The target was a HIRAN domain-containing protein from Actinomycetes.

Target sequence: MGEANAYVRFQGTVRSPRGHFPGVFALVNNLAREGKLTAEQERFRRAGNDWYDAAYTDPSTVDPSVYDDRVNPGAVAWFKPTAVGLIARVGGYLEILAAHGVDCRLLRSADPGRVVYEDAHQVVVVPYERLAHLRL

Starting nanobody, numbered sequentially along the chain: QVQLVESGGGLVQVGGSLRLSCVVSGSVSIFASMGWYRQAPGKRREMVADIFFDGLSNYAGSVKGRFTISRDNAKKTSYLQMNNVKPEDTGVYYCRLLGLYEYWGQGTQVTVSS

Computed backbone of the complex, before any changes:
């Protein structure tokens, strides 16, 4: 079901060693680190990463503890549904992942977890699964 | 060789309707977004509507509720349905495909007569 007011996250299907599903940007950056990207893909990644760095805020520059697993276990960012320009540019990253056989899922949720940071474009949430483990 | 060809432009009366089509030829990713931009005389090119591979769409505030974007992935085509057109909608309408690369059509003229 596509919900017009649902938050959006693109993430992998394989848990990292830290136990979370990496986001789309982390997945493409990992391919770059492994030297797997073509020249065209690397050019797109660099330009796209620069564009996103200018287009919205890194939450950790506002709240340094936001992604600290001891404070906010498993915290991950979701785009607001109104952040359509940010969402639209993900397509090229998905194209790169598909070319390398890396699965990436589009998740939609009106309530993805406990909000620990919010700005005009995004929320950072602690997923409810992680909150269940923290309840006494 | 990717090419984008717009069609369906022309003269339309204020309050009328017009449907634009953009056909993509060549090999393109299904993950590319398809969009429509417009440029009026003396103005910058502006976004009108954009649609993601899964059908999620976005609209400029000035056209929201009047224009509808859709896509047919099998035909590699996007459509812009323009309803209740206003004189401000006059301009050249460009199809845009954005993925790993950015592609533009040559444009199709829409003129809203009062």
């Amino acid at each position: 079901m596509g919900e017009a007011n649902a938050y959006v996250r693109f993430q992998g299907t394989v848990r990292s060693p830290r136990g979370h599903f990496p986001g789309v940007f982390a997945l493409v950056n990992n391919l770059a680190r492994e030297g797997k990207l073509t020249a065209e893909q690397e050019r797109f990644r660099r330009a796209g990463n620069d564009w996103y760095d200018a287009a919205y805020t890194d939450p950790s520059t506002v709240d340094p503890s936001v992604y600290d697993d001891r404070v906010n276990p498993g915290a991950v960012a979701w785009f607001k549904p109104t952040a359509v320009g940010l969402i639209a540019r993900v397509g090229g990253y998905l194209e790169i992942l598909a070319a390398h056989g890396v699965d990436c899922r589009l998740l939609r949720s009106a309530d993805p977890g406990r909000v620990v940071y919010e700005d005009a474009h995004q929320v950072v949430v602690v997923p409810y699964e992680r909150l269940a483990h923290l309840r006494l | 060789q990717v090419q984008l060809v717009e069609s369906g432009g022309g003269l339309v009366q204020v309050g009328g309707s017009l449907r634009l089509s953009c056909v993509v030829s060549g090999s393109v990713s299904i993950f590319a977004s398809m969009g429509w931009y417009r440029q009026a005389p003396g103005k910058r090119r502006e976004m009108v509507a954009d649609i993601f591979f899964d059908g999620l769409s976005n609209y400029a505030g000035s056209v929201k509720g009047r224009f509808t974007i859709s896509r047919d992935n099998a035909k590699k085509t996007s459509y812009l349905q323009m309803n209740n057109v206003k004189p401000e909608d006059t301009g050249v309408y460009y199809c845009r495909l954005l993925g790993l690369y950015e592609y533009w059509g040559q444009g199709t003229q829409v003129t809203v007569s009062s």

All structures and binding outcomes described here were predicted, and none was measured experimentally.

## Round 1: N58Y and L100M

Together, N58Y and L100M outperformed the starting design in silico and were carried forward. In CDR3, M100 kept the leucine's contacts with target Q41, F44, E95 and I96 and added E40 and G92, although a backbone hydrogen bond to E95 disappeared. In CDR2, Y58 lay against target V84, as the asparagine had. Binder F31 also gained target E95 and A98, and binder L56 reached target R108. Broader packing may explain the gain, but neither mutation was tested alone.

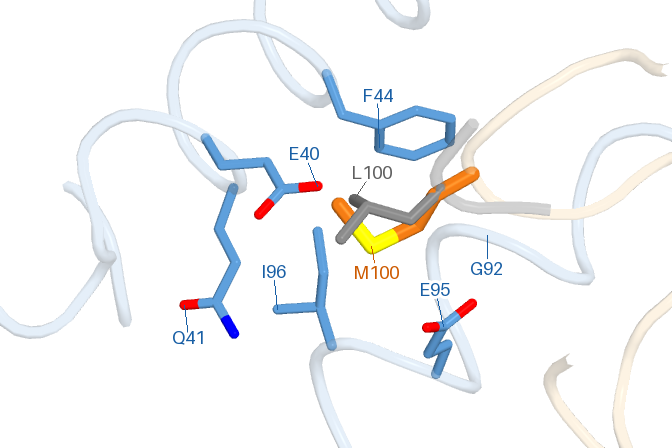
L100M beside target E40, Q41, F44, G92, E95 and I96, with the old side chain gray, the new one orange and target residues blue. The close-ups each come from a single predicted structure, whose polar contacts are dashed; a bond that most other predictions lack is treated as absent in the text.

## Round 2: F31L

F31L in CDR1 performed about as well in silico as the best design so far and was not kept. The leucine still touched target L94 and E95 but no longer reached G91 or A98. Meanwhile, binder Y58 met target P81, and the binder M100 backbone formed a hydrogen bond to E95. A smaller hydrophobic side chain appeared adequate on this helical surface.

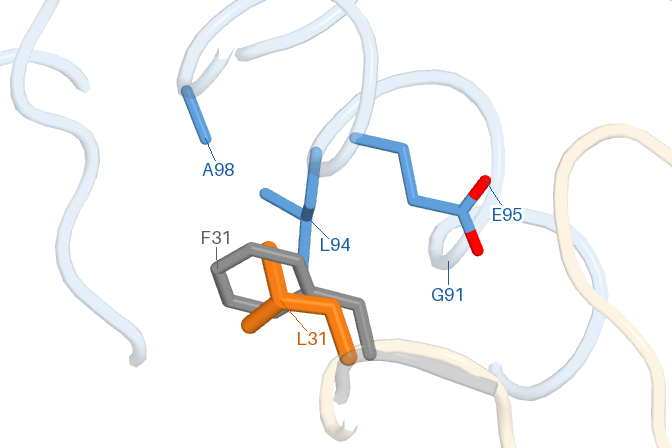
F31L with target G91, L94, E95 and A98.

## Round 3: F52L and L56T

The CDR2 pair F52L and L56T was predicted to stabilize the complex, and both joined the best design so far. F52 had rested on target A88, whereas L52 touched both I87 and A88. At position 56, packing against target E3 and R108 gave way to a hydrogen bond with R108. Leucine may fit the nonpolar helix face better, and a hydroxyl suits an arginine partner, but their contributions could not be separated.

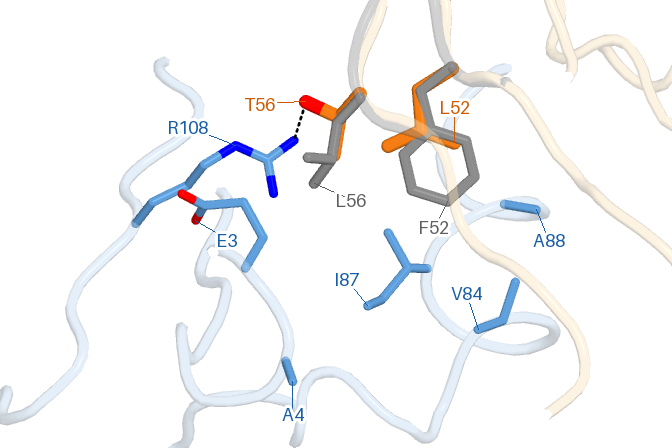
F52L and L56T with target E3, A4, V84, I87, A88 and R108.

## Round 4: S29R and L98S

A variant carrying S29R and L98S underperformed by a wide margin in silico and was discarded. In CDR1, R29 added a salt bridge to the serine's existing contact with target E95. In CDR3, however, S98 held none of the leucine's packing on target A88 and R89. Binder L52 also lost target I87, and binder M100 lost target I96. The reduced hydrophobic contact plausibly outweighed the new charge pair, though the arginine may itself have been costly.

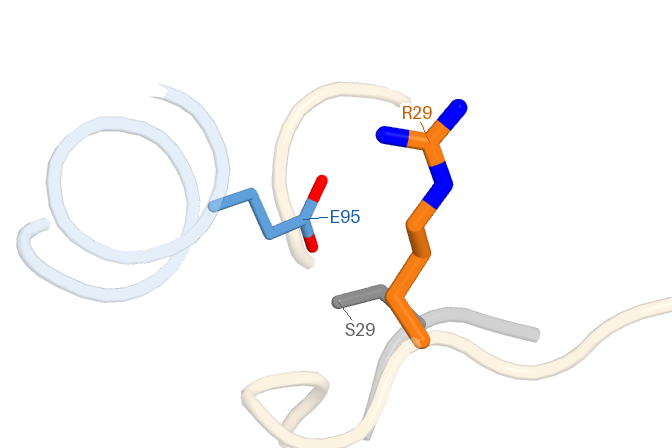
S29R with target E95.

## Round 5: L52M

L52M left the predicted stability essentially unchanged, so the leucine stayed. The methionine touched target I87 but not A88, and binder M100 and Y101 no longer packed against target E40. These losses carried no evident penalty, suggesting that position 52 accepted either aliphatic side chain.

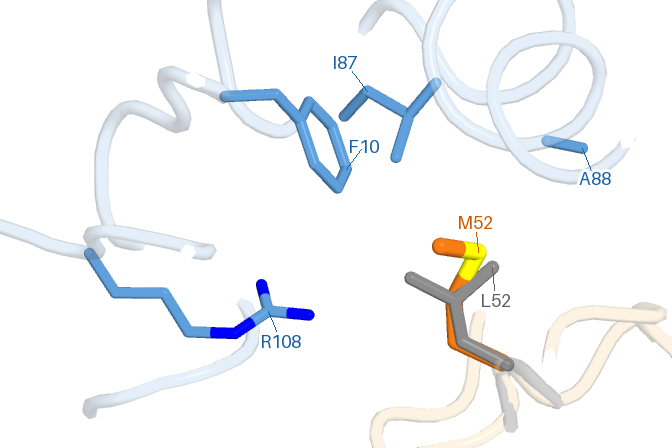
L52M with target F10, I87, A88 and R108.

## Round 6: S29R and F31H

Combining S29R with F31H was predicted to destabilize the complex severely, and neither was retained. R29 touched target E95, this time without a salt bridge. Of the phenylalanine's partners, target G91, L94, E95 and A98, H31 kept only L94. Binder L52 lost target A88, while the binder M100 backbone gained a hydrogen bond to E95. Polar histidine may suit this largely nonpolar patch poorly, but S29R, shared with round 4, could also have been responsible.

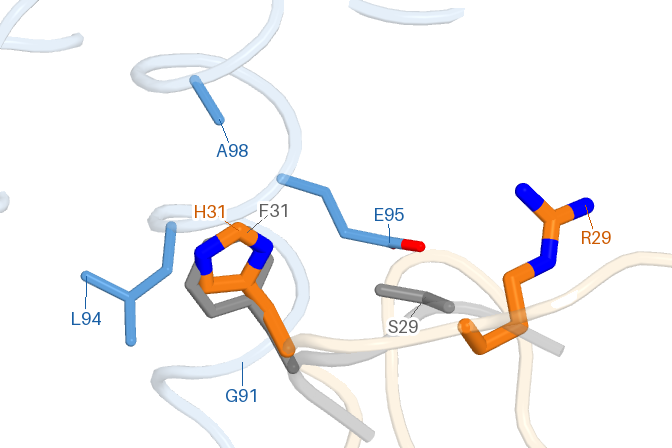
F31H and S29R with target G91, L94, E95 and A98.

## Round 7: D54G

On its own, D54G in CDR2 underperformed the best design so far in silico and was dropped. The aspartate had formed a salt bridge with R108 on a target strand, while the glycine made no lasting contact. Losing that charge pair was the simplest explanation, although glycine may also have loosened the loop.

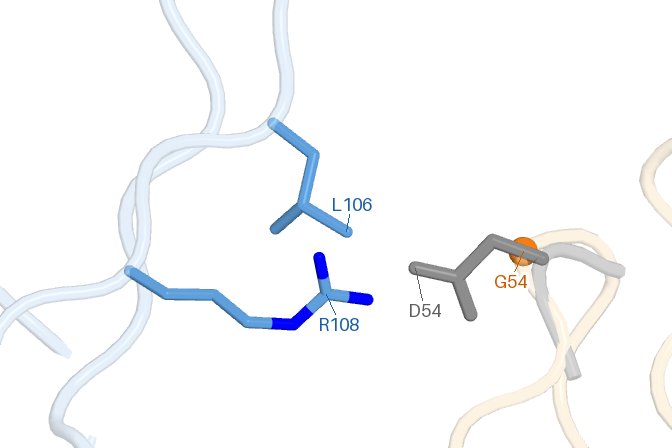
D54G with target L106 and R108.

## Round 8: Y58V and Y101R

Predicted stability fell with Y58V and Y101R, which were not adopted. Y58 had by then covered target V84 and I87, but the shorter valine reached only V84. In CDR3, R101 replaced the tyrosine's packing and hydrogen bond to target E40 with a salt bridge. Binder L52 also lost target I87, and binder T56 lost its hydrogen bond to target R108. The new charge pair apparently did not offset these losses, though either mutation could have caused the decline.

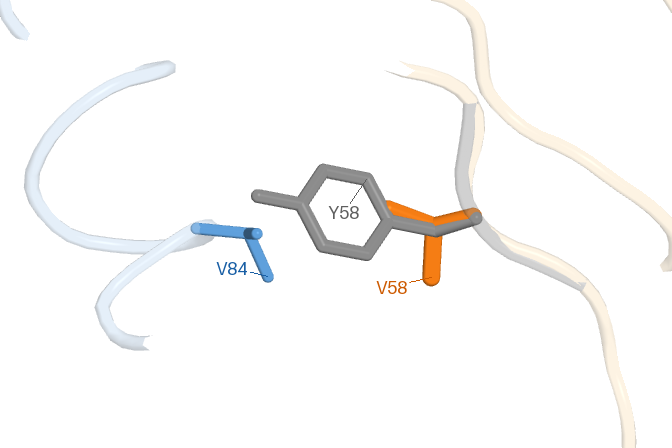
Y58V with target V84, the old binder superimposed on the new pose.

## Round 9: R96D

R96D in CDR3 was predicted to destabilize the complex strongly and was rejected. The arginine had sat close to target R89, so reversing its charge might have seemed helpful. Yet D96 made no steady target contact, and binder M100 and Y101 lost their packing on target E40. Those same losses were tolerated in round 5, so the contacts did not explain the size of the drop. R96 may help hold CDR3 in shape.

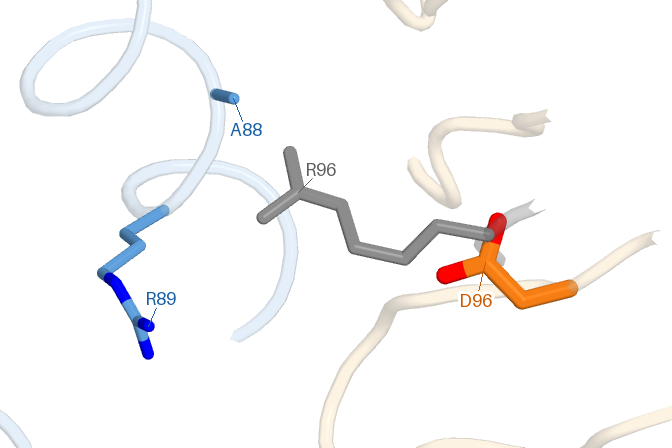
R96D with target A88 and R89.

## Round 10: T56L and M100L

T56L and M100L, which restored two starting residues, underperformed in silico and were set aside. L56 packed on target R108 but could not supply the threonine's hydrogen bond. L100 retained target F44, G92, E95 and I96 while giving up E40 and Q41. The result agreed with rounds 1 and 3 without showing which position mattered more.

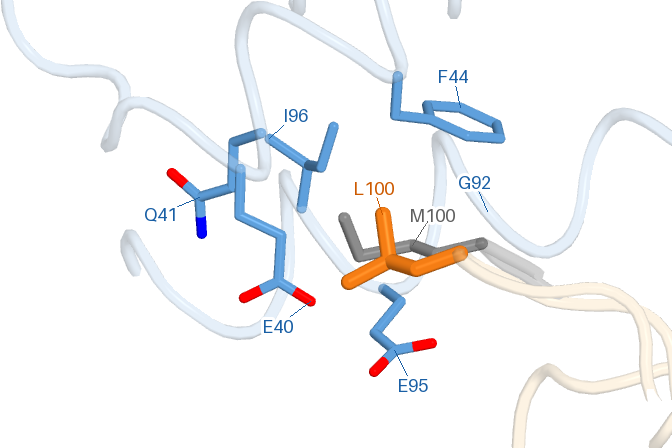
M100L with target E40, Q41, F44, G92, E95 and I96.

## Round 11: F31V and S33F

With F31V and S33F in CDR1, the binder fell far behind the best design so far in silico, and both were discarded. V31 kept none of the phenylalanine's contacts. S33 had only grazed target A88, whereas F33 packed on A88, V90 and G91. Binder L52 lost A88, and the binder M100 backbone gained a hydrogen bond to target E95. Valine was probably too short to reach the helix, and the new ring may have crowded L52.

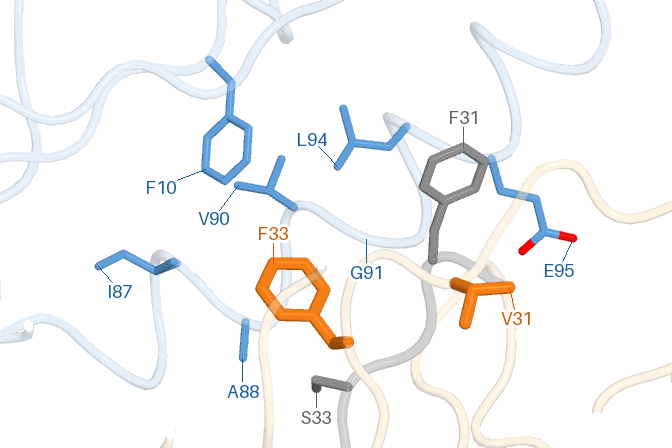
F31V and S33F with target F10, I87, A88, V90, G91, L94 and E95.

## Round 12: F31G and G99P

A large predicted destabilization followed F31G and G99P, so neither was kept. G31 offered only a backbone hydrogen bond to target E95 in place of the ring's packing. In CDR3, G99 had brushed target F44 and G92, and P99 brushed only F44. The binder shifted on the target: its S33 gained a hydrogen bond to the target A88 backbone, but its M100 lost target E40, Q41 and G92. Removing the ring, constraining CDR3 with proline, or both could have displaced it.

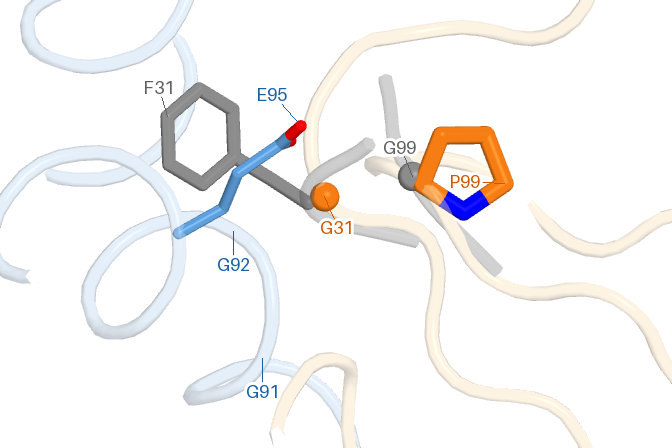
F31G and G99P with target G91, G92 and E95, the old binder superimposed on the new pose.

## Round 13: E102F

The single CDR3 mutation E102F underperformed in silico and was not carried forward. The glutamate's salt bridge with target R89 became a packing contact with the same residue. Binder F31 also lost target E95, and binder L52 lost target A88. A bulky, uncharged ring may have suited this charged site poorly and unsettled packing elsewhere.

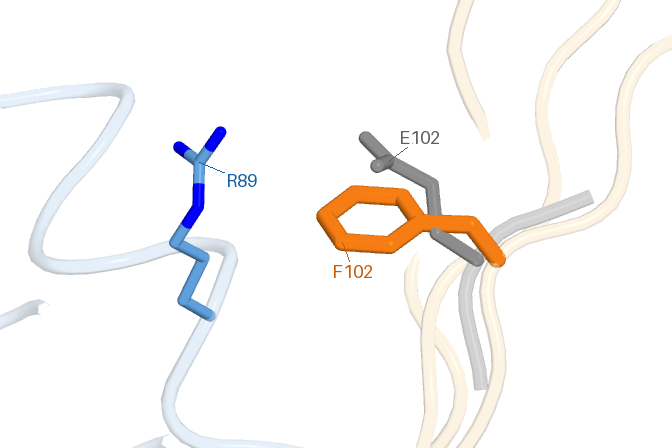
E102F with target R89.

## Round 14: M100K and Y101Q

M100K with Y101Q was predicted to destabilize the complex, leaving the best design so far in place. K100 formed a salt bridge with target E40 and still touched F44, G92 and E95, but it lacked the methionine's contacts with Q41 and I96. Q101 lost the tyrosine's packing and hydrogen bond to E40. As in round 8, a salt bridge to E40 did not appear to compensate for the accompanying losses.

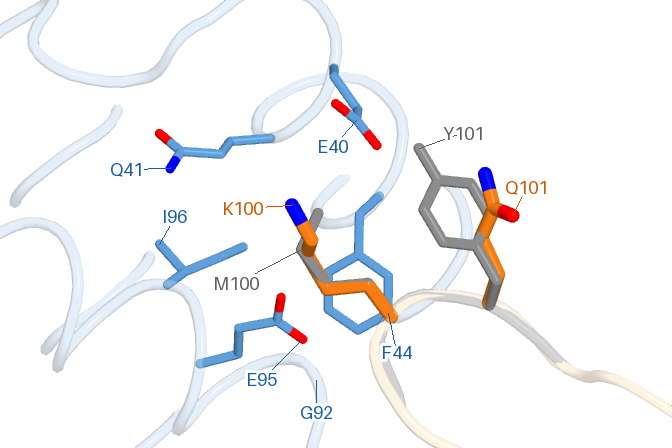
M100K and Y101Q with target E40, Q41, F44, G92, E95 and I96.

## Round 15: D50K

In silico, D50K in CDR2 underperformed drastically and was abandoned. The aspartate had packed against target V84. The variant could not be placed on the target with confidence, so its contacts were unknown. A longer, oppositely charged side chain may not fit here, but this remained conjecture.

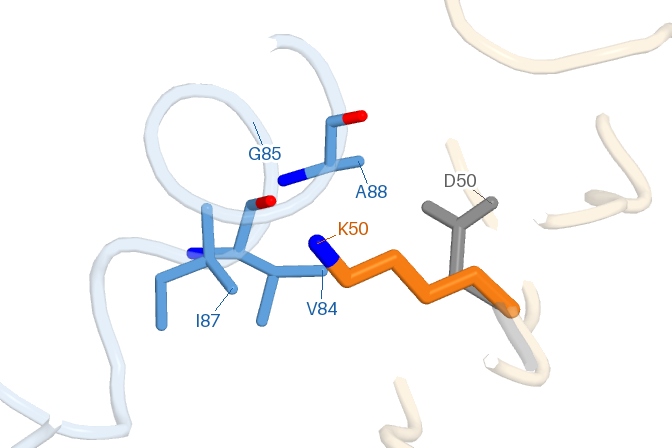
D50K with target V84, G85, I87 and A88, the variant superimposed on the earlier design's pose.

## Round 16: S57A

S57A in CDR2 outperformed the best design so far in silico and was adopted. The serine had made no steady target contact, and the alanine only grazed target A4, too little to explain the gain. An indirect effect on the neighboring binder residues T56 and Y58 was possible.

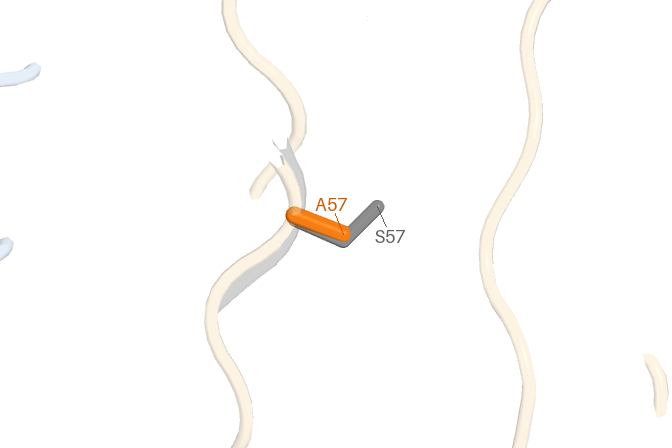
S57A, with no target residue near enough to be drawn.

## Round 17: E102D

E102D was predicted neither to stabilize nor to destabilize the complex appreciably, and the glutamate was retained. The shorter aspartate lost the salt bridge to target R89, and binder L98 lost target A88. That bridge therefore seemed dispensable, and the decline with E102F more likely reflected added bulk or the loss of negative charge.

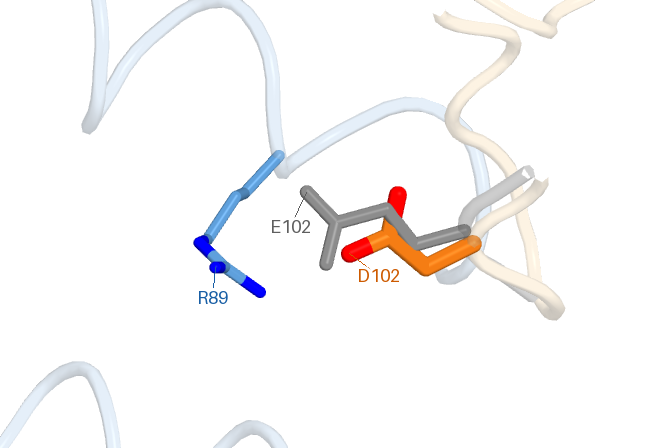
E102D with target R89.

## Final design and target preferences

The best design overall came from round 16 and carried F52L, L56T, S57A, N58Y and L100M. It far outperformed the starting nanobody in silico, and its interface was predicted with confidence.

Final sequence: QVQLVESGGGLVQVGGSLRLSCVVSGSVSIFASMGWYRQAPGKRREMVADILFDGTAYYAGSVKGRFTISRDNAKKTSYLQMNNVKPEDTGVYYCRLLGMYEYWGQGTQVTVSS

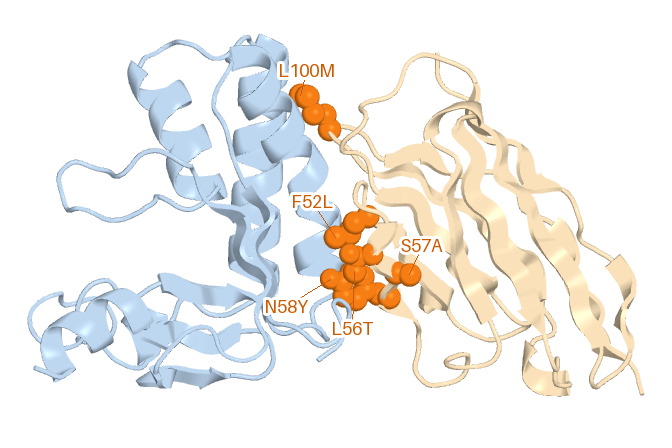
The final complex, with the target pale blue, the binder pale orange and side chains that differ from the start shown as orange spheres.

The predictions favored hydrophobic coverage of the target's helical surface from V84 to A98. On the binder, this meant phenylalanine or leucine at 31 against target L94 and E95, leucine or methionine at 52 against target I87, and L98 on target A88 and R89. Binder Y58 covered target V84 and I87, while binder M100 bridged to the helix bearing target E40, Q41 and F44, with binder Y101 alongside. Support for positions 58, 98, 100 and 101 came only from paired mutations.

Polar contacts were favored at target R108, which in the final model formed a salt bridge with binder D54 and hydrogen bonds with binder T56 and Y58. Single mutations supported keeping binder D50, D54 and R96, alanine at 57, and either acidic residue at 102.

The predictions disfavored charge reversal at binder 50 or 96 and phenylalanine at 102. Variants with a small or polar residue at 31, arginine at 29, phenylalanine at 33 or proline at 99 also fared badly, though never with one mutation alone. No variant that gained a salt bridge to target E40 or E95 while giving up packing was favored.